# Shaping a nanobody against a bacterial nucleotidyl transferase domain

A phenylalanine sits on one helix of our target, a bacterial polymerase nucleotidyl transferase domain-containing protein, among a mix of oily and charged neighbors. What should a nanobody offer a surface like that?

Target: MDKKEILEAISRQKLYLHEKYHVKNIGVFGSVARDEQTENSDVDVLVEFESPIGFFEFVRMEDFLSGILRKKVDLVSRKALKSAMKDDVLKETIYV

Starting nanobody: EVQLVESGGGLVQAGGSLRLSCVASGITISGKEMAWYRQPPGNERDWVATIDDDGTYYADSVKGRFTVSRDNAKNTLYLQMNSLEPEDTATYYCWDPKLDIWGQGTLVTVSS

The two are predicted to dock like this:
């Protein structure tokens, strides 16, 4: 999957993710966003929630996204970003 | 091979009801995430409803009128559509998101 295909696959799920997991915004960062991914690259996904979700729901969402992308997804909550990396991640994130 | 086959579409007057079926073969749908999408004439496919192991989820445009369910013994996904409106006219598809497998679709036409 290239960057466009990854973004479209997530976009098709956006309303479902909003209804089930309270997703407000979702996007891709890291090597995929920079067009530097390899066949085995993980997909870094940034998410922002309208309301808190539990740890199990977060893991289930990560597994769900891994399933639809057929790649390992590293799901990162915007709220959990460390201060040192926050600006770089937000600058490069491509939102769906 | 995995196949999804939709049926139950047809012509119905506004205010009417239909129940769509999606029979799965090659997979067991119990506990799986399964979805209904629809494609209005000349438009993109739109999400309608999803069922998973936790519950059911609906697009705003169909909440309160449509109900997704399944019969695990028959390996069949259902979409009960009540209070149909002309805007519900579309080809309806069932979809397995993880396998990225779509059915062939069933046409629903709602006349005014």
């Amino acid at each position: 999957m290239d960057k466009k295909e990854i973004l479209e696959a997530i976009s098709r799920q956006k309303l479902y993710l909003h209804e089930k997991y309270h997703v407000k915004n979702i996007g891709v960062f890291g090597s995929v966003a920079r067009d530097e991914q390899t066949e085995n690259s993980d997909v870094d996904v940034l998410v922002e929630f309208e309301s808190p979700i539990g740890f199990f729901e977060f893991v289930r969402m990560e597994d769900f996204l891994s399933g639809i992308l057929r790649k390992k997804v590293d799901l990162v909550s915007r709220k959990a970003l460390k201060s040192a990396m926050k600006d770089d991640v937000l600058k490069e994130t491509i939102y769906v | 091979e995995v196949q999804l086959v939709e049926s139950g579409g047809g012509l119905v007057q506004a205010g009417g009801s239909l129940r769509l079926s999606c029979v799965a073969s090659g997979i067991t749908i119990s506990g799986k995430e399964m979805a209904w999408y629809r494609q209005p004439p000349g438009n993109e496919r739109d999400w309608v409803a999803t069922i998973d192991d936790d519950g059911t989820y609906y697009a705003d445009s169909v909440k309160g009128r449509f109900t997704v369910s399944r019969d695990n013994a028959k390996n069949t996904l259902y979409l009960q559509m009540n209070s149909l409106e002309p805007e519900d006219t579309a080809t309806y598809y069932c979809w397995d998101p993880k396998l990225d497998i779509w059915g062939q679709g069933t046409l629903v036409t709602v006349s005014s």

Every structure here is predicted, and every effect on binding is computed from those structures, not measured. Numbering runs sequentially along each chain, with no antibody scheme. Substitutions are always in the nanobody, and each mutant is compared with the working design, the best so far. Initially that is the starting nanobody, which has no reliably predicted position on the target, so its residues have no contacts to report.

## T50Y + D100N

CDR2 gains an aromatic ring and CDR3 loses a negative charge.

Q: Would switching to this mutant improve predicted binding?

A: No, it is a setback, and the nanobody's placement stays uncertain.

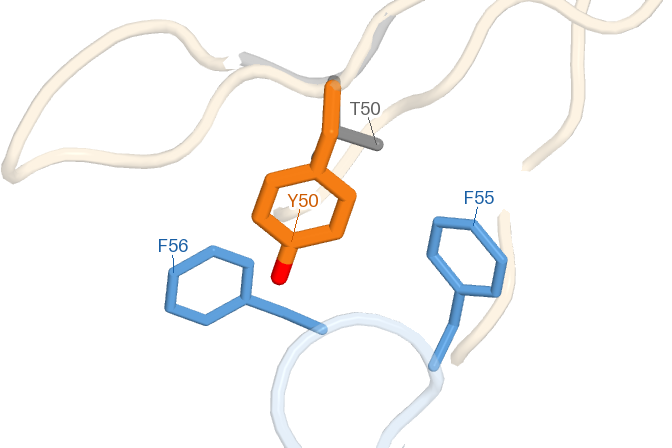
T50Y near target F55 and F56, with the old binder overlaid on the new pose; the old side chain is gray, the new one orange and the target blue. Throughout, dashed lines are the polar contacts of just the one model drawn; a bond that most other predictions lack is treated as absent in the text.

## D54N + D100S

Two aspartates, in CDR2 and CDR3, become neutral polar residues.

Q: What is the predicted effect on binding?

A: Negative. Trimming the charge produces no dependable pose.

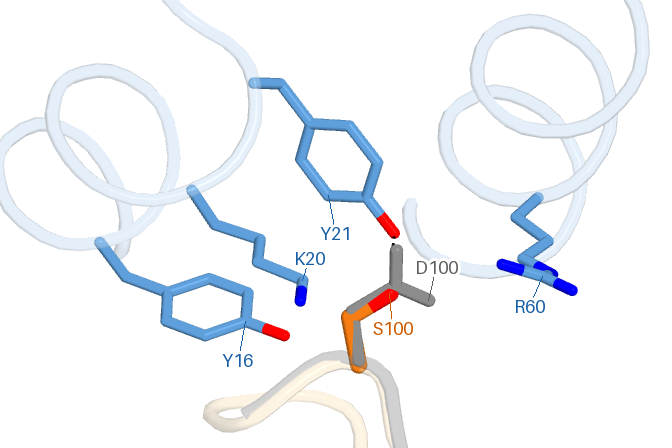
D100S with target Y16, K20, Y21 and R60, the old binder overlaid on the new pose.

## T50V + D52S

CDR2 trades a hydroxyl for a methyl, and an acid for a small alcohol.

Q: Is this mutant expected to bind worse than the working design?

A: Yes, worse, with no trustworthy contacts to explain why.

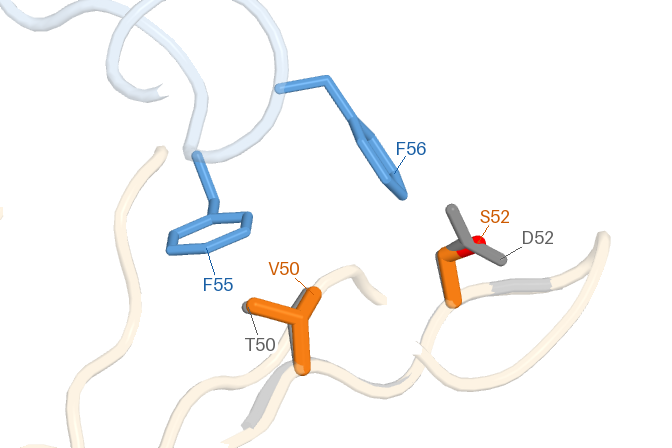
T50V + D52S with target F55 and F56, the old binder overlaid on the new pose.

## D54F + L99V

An acid in CDR2 turns aromatic, while a CDR3 leucine shrinks.

Q: Would adopting this pair help in the model?

A: No, it is a step back, and docking remains unresolved.

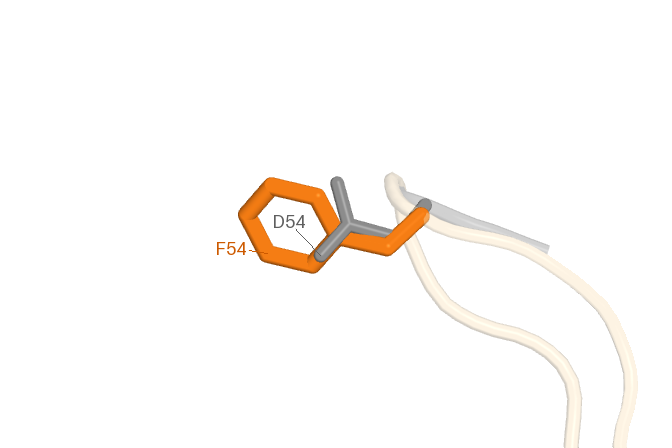
D54F, with the old binder overlaid on the new pose and no target residue near enough to draw.

## D53F + Y57A

CDR2 gains a ring at one position and loses one at another.

Q: What is the computed effect on binding?

A: Negative. The rearranged loop finds no convincing place on the target.

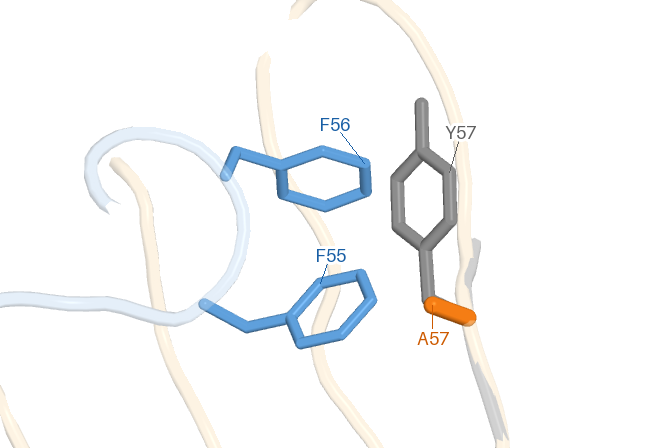
Y57A with target F55 and F56, the old binder overlaid on the new pose.

## D54N + Y57D

A negative charge moves along CDR2, displacing its tyrosine.

Q: Is predicted binding worse?

A: Yes, and the complex is still too uncertain to interpret.

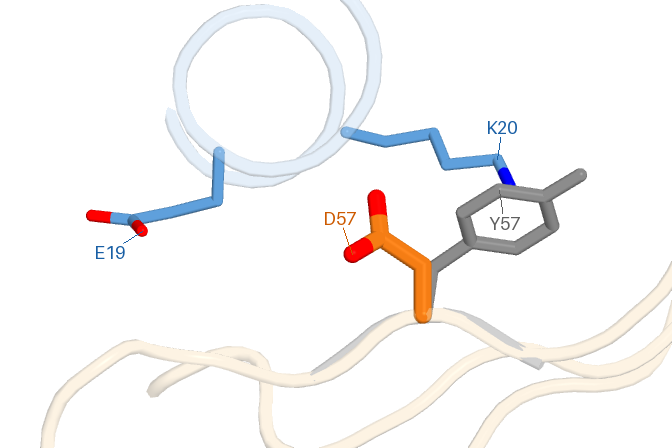
Y57D with target E19 and K20, the old binder overlaid on the new pose.

## T50S + Y57N

Both CDR2 side chains get smaller and stay polar.

Q: Would this swap give us a better predicted binder?

A: No, it loses ground, again without a clear pose.

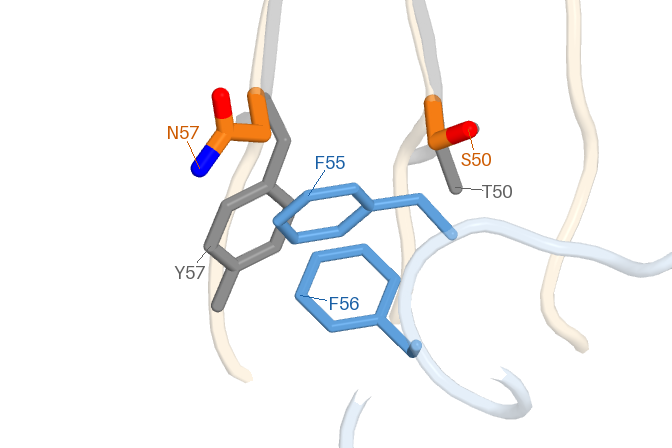
T50S + Y57N with target F55 and F56, the old binder overlaid on the new pose.

## T50E + Y57L

The same two positions take an acid and a branched hydrocarbon.

Q: Which way does modelled binding move?

A: Down. No credible interface emerges.

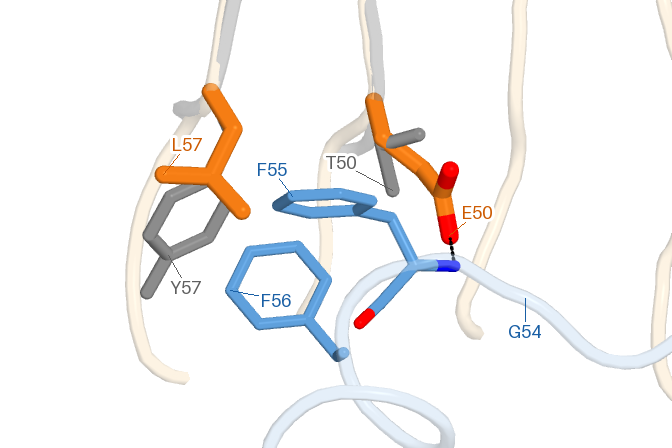
T50E + Y57L with target G54, F55 and F56, the old binder overlaid on the new pose.

## E33L + T50R

A CDR1 glutamate becomes hydrophobic, and CDR2 gains a positive charge.

Q: Is this mutant predicted to be the weaker binder?

A: Yes. Its placement is unsettled too, so the starting nanobody remains the working design.

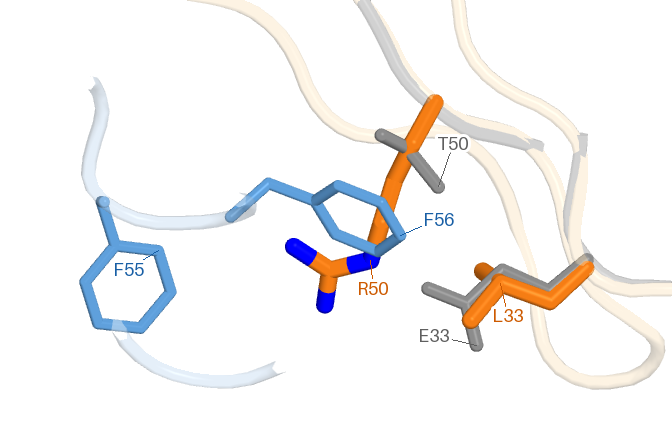
E33L + T50R with target F55 and F56, the old binder overlaid on the new pose.

## E33T + P97W

The CDR1 glutamate becomes threonine, and a CDR3 proline becomes tryptophan.

Q: Would switching to this mutant improve predicted binding?

A: Yes, greatly, and it becomes the working design. A defined pose appears, with W97 lying against target F64, G67 and I68 and hydrogen bonding to the backbone of F64. T33 only grazes target Y16 and F64.

Tryptophan plausibly suits this spot because glycine, lacking a side chain, leaves room for a broad ring beside two oily residues, while the indole NH can donate a hydrogen bond. Removing the glutamate's charge near F64 may help too, so neither substitution gets sole credit.

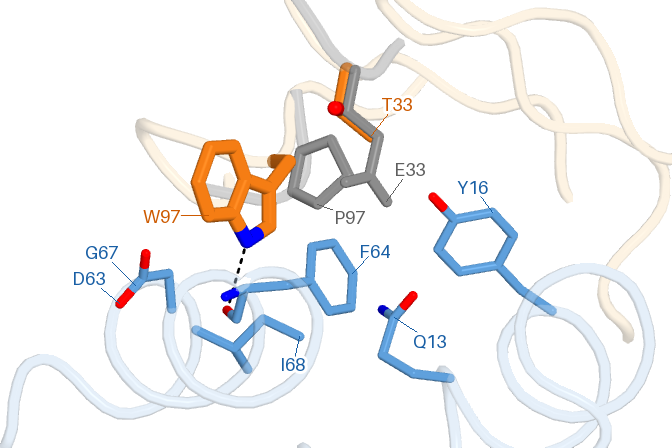
E33T + P97W with target Q13, Y16, D63, F64, G67 and I68.

## T33V + D100Y

In CDR1, T33 brushes target Y16 and F64. In CDR3, D100 lightly touches target R12 and R70.

Q: What is the predicted effect on binding?

A: Positive, so both are carried forward. V33 now rests on target F64, as does the nanobody's W95. Y100 packs against target M1 and R70 and hydrogen bonds to the backbone of I68 and L69.

Valine has threonine's shape without the hydroxyl, probably a better match for a phenyl ring. The aspartate, despite two nearby arginines, seems to have offered little.

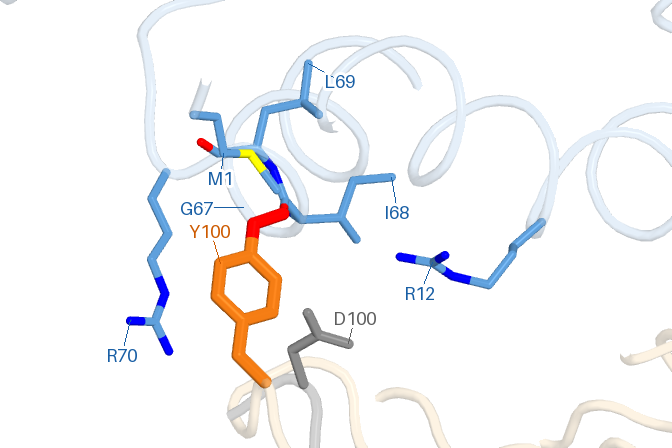
D100Y with target M1, R12, G67, I68, L69 and R70.

## Y57K + K98G

Y57 in CDR2 lies against target Y16, E19 and K20. K98 in CDR3 makes a backbone hydrogen bond to target R70.

Q: Is this mutant expected to bind worse than the working design?

A: Yes, far worse, and the pose is no longer reliable. Lysine may be a poor stand-in for a ring beside target K20, a like charge, or glycine may loosen CDR3. We cannot separate the two.

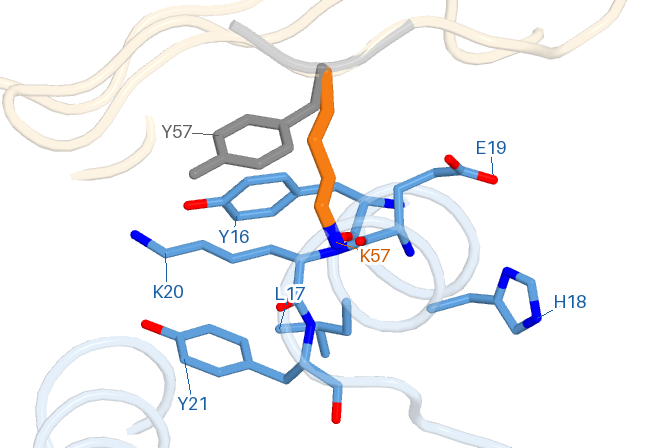
Y57K near target Y16, E19 and K20, the mutant overlaid on the earlier design's pose.

## W95S + W97L

Both tryptophans are in CDR3. W95 covers target Q13, F64 and I68, while W97 meets F64, G67 and I68 and bonds to the F64 backbone.

Q: Would adopting this pair help in the model?

A: No, it is a large setback. S95 holds no consistent contact, and L97 merely skims target Q13 and I68. The nanobody's K98 reaches target G67, but its Y37 and W102 leave target R12. The smaller side chains probably cannot cover the hydrophobic patch.

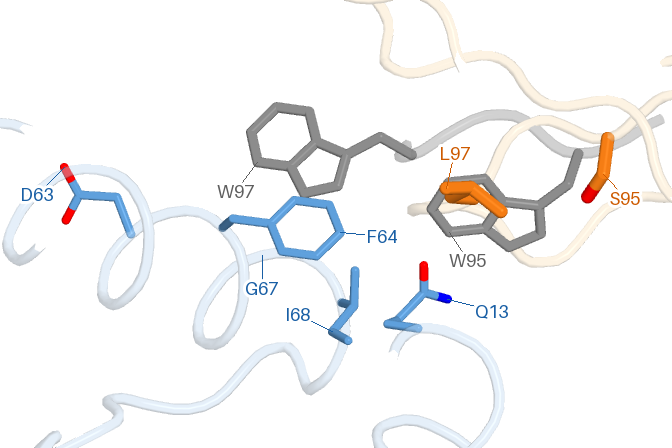
W95S + W97L with target Q13, D63, F64, G67 and I68.

## L99W + Y100L

In CDR3, L99 has no lasting partner. Y100 touches target M1 and R70 and bonds to the backbone of I68 and L69.

Q: What is the computed effect on binding?

A: Positive, making this the working design. W99 forms a backbone hydrogen bond to target R70 as K98 loses its own, and L100 packs on target I68 and R70. The tyrosine's hydrogen bonds are gone, and the nanobody's Y37 and W102 stop packing on target R12.

Leucine may fit well between isoleucine and arginine's hydrocarbon stem, but given these losses, the contacts do not fully explain the gain.

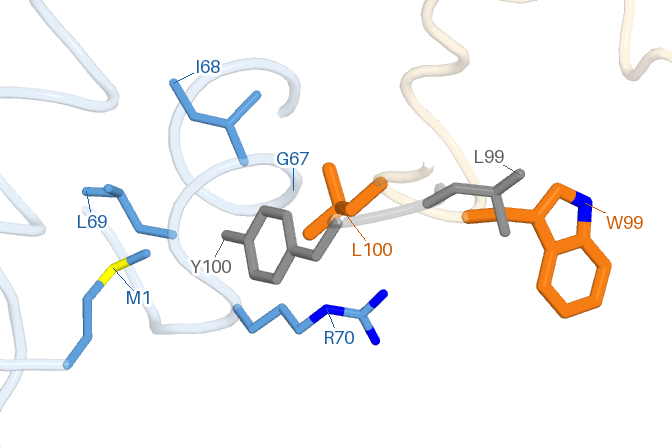
L99W + Y100L with target M1, G67, I68, L69 and R70.

## V33I + W97V

V33 in CDR1 rests on target F64. W97 in CDR3 spans F64 and G67 and bonds to the F64 backbone.

Q: Is predicted binding worse?

A: Yes, much worse. I33 still meets target F64, and V97 touches F64 and I68, but the hydrogen bond and the G67 contact disappear. The nanobody's Y37 regains target R12, while W95 slips off F64 and I68, and L100 off I68. Losing the indole likely unsettles the whole cluster, though the bulkier I33 could contribute.

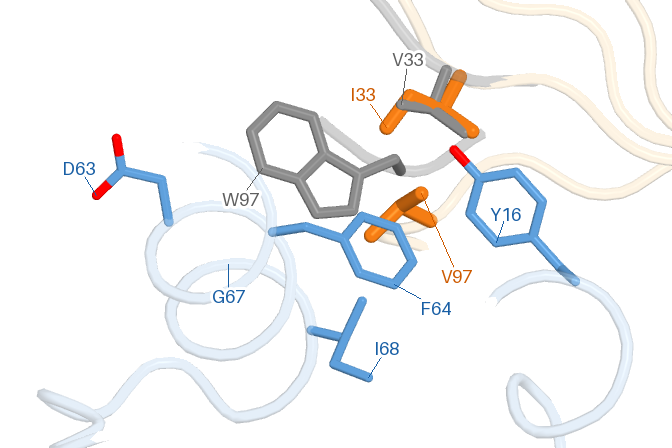
V33I + W97V with target Y16, D63, F64, G67 and I68.

## W97L + L100N

In CDR3, W97 bonds to the backbone of target F64 and covers F64 and G67. L100 leans on target I68 and R70.

Q: Would this swap give us a better predicted binder?

A: No, it falls far behind. L97 packs on target F64 and I68 without a hydrogen bond, and polar N100 hardly reaches I68 and R70. The nanobody's V33 and W95 both lose F64. Its Y37 and W102 recover target R12, and K98 its bond to R70, but these peripheral contacts apparently cannot make up for a weakened core.

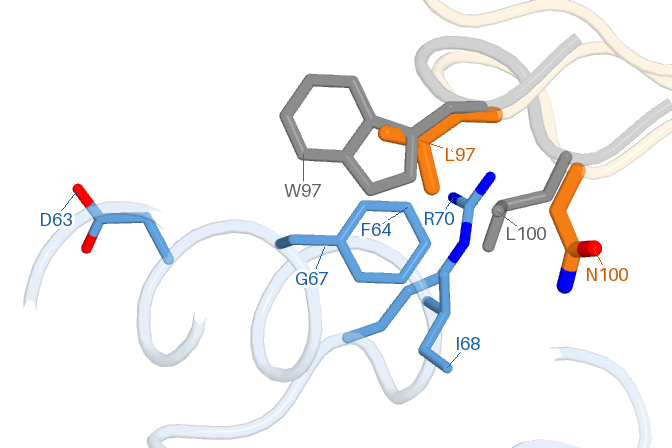
W97L + L100N with target D63, F64, G67, I68 and R70.

## What this target wants

The best design is the L99W + Y100L mutant, which differs from the start by E33V + P97W + L99W + D100L. Its modelled interface is confident, and its predicted binding is far better than the starting nanobody's.

Final nanobody: EVQLVESGGGLVQAGGSLRLSCVASGITISGKVMAWYRQPPGNERDWVATIDDDGTYYADSVKGRFTVSRDNAKNTLYLQMNSLEPEDTATYYCWDWKWLIWGQGTLVTVSS

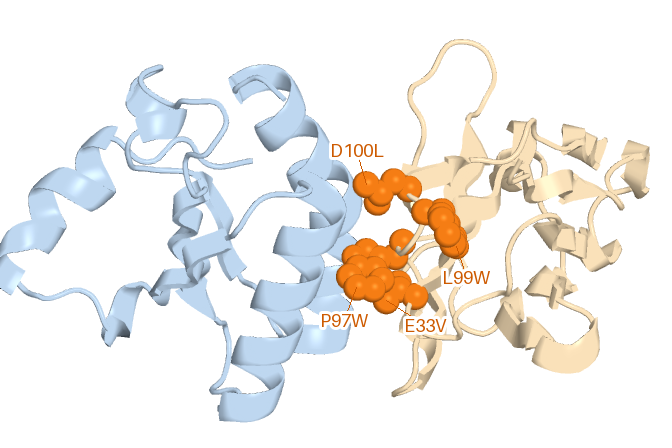
The whole final complex, with the target pale blue, the binder pale orange and the side chains that differ from the start as orange spheres.

The predictions favor a hydrophobic cluster around target F64, G67 and I68. The nanobody supplies large aromatics at W95 and W97, a compact nonpolar V33, and an aliphatic L100 reaching toward target R70. W97 adds a hydrogen bond to the target backbone. W99 bonds to R70 through its own backbone, so the need for its ring is less clear.

A second patch combines rings and charges, though no mutant isolates their value. The nanobody's framework W47 and CDR2 residues T50 and Y57 gather around target Y16. Its acidic D52 and D54 form salt bridges with target K20, and D54 also pairs with R60. In the framework, Y37 hydrogen bonds to target Q13 and the R12 backbone, and K63 pairs with target E19, although the nanobody's D60 puts a like charge close to that glutamate.

Above all, the predictions argue against shrinking W97: every mutant that does so fares far worse, though always alongside another substitution. With the same caveat, they disfavor a small polar residue at 95 or 100, and lysine at 57 paired with glycine at 98.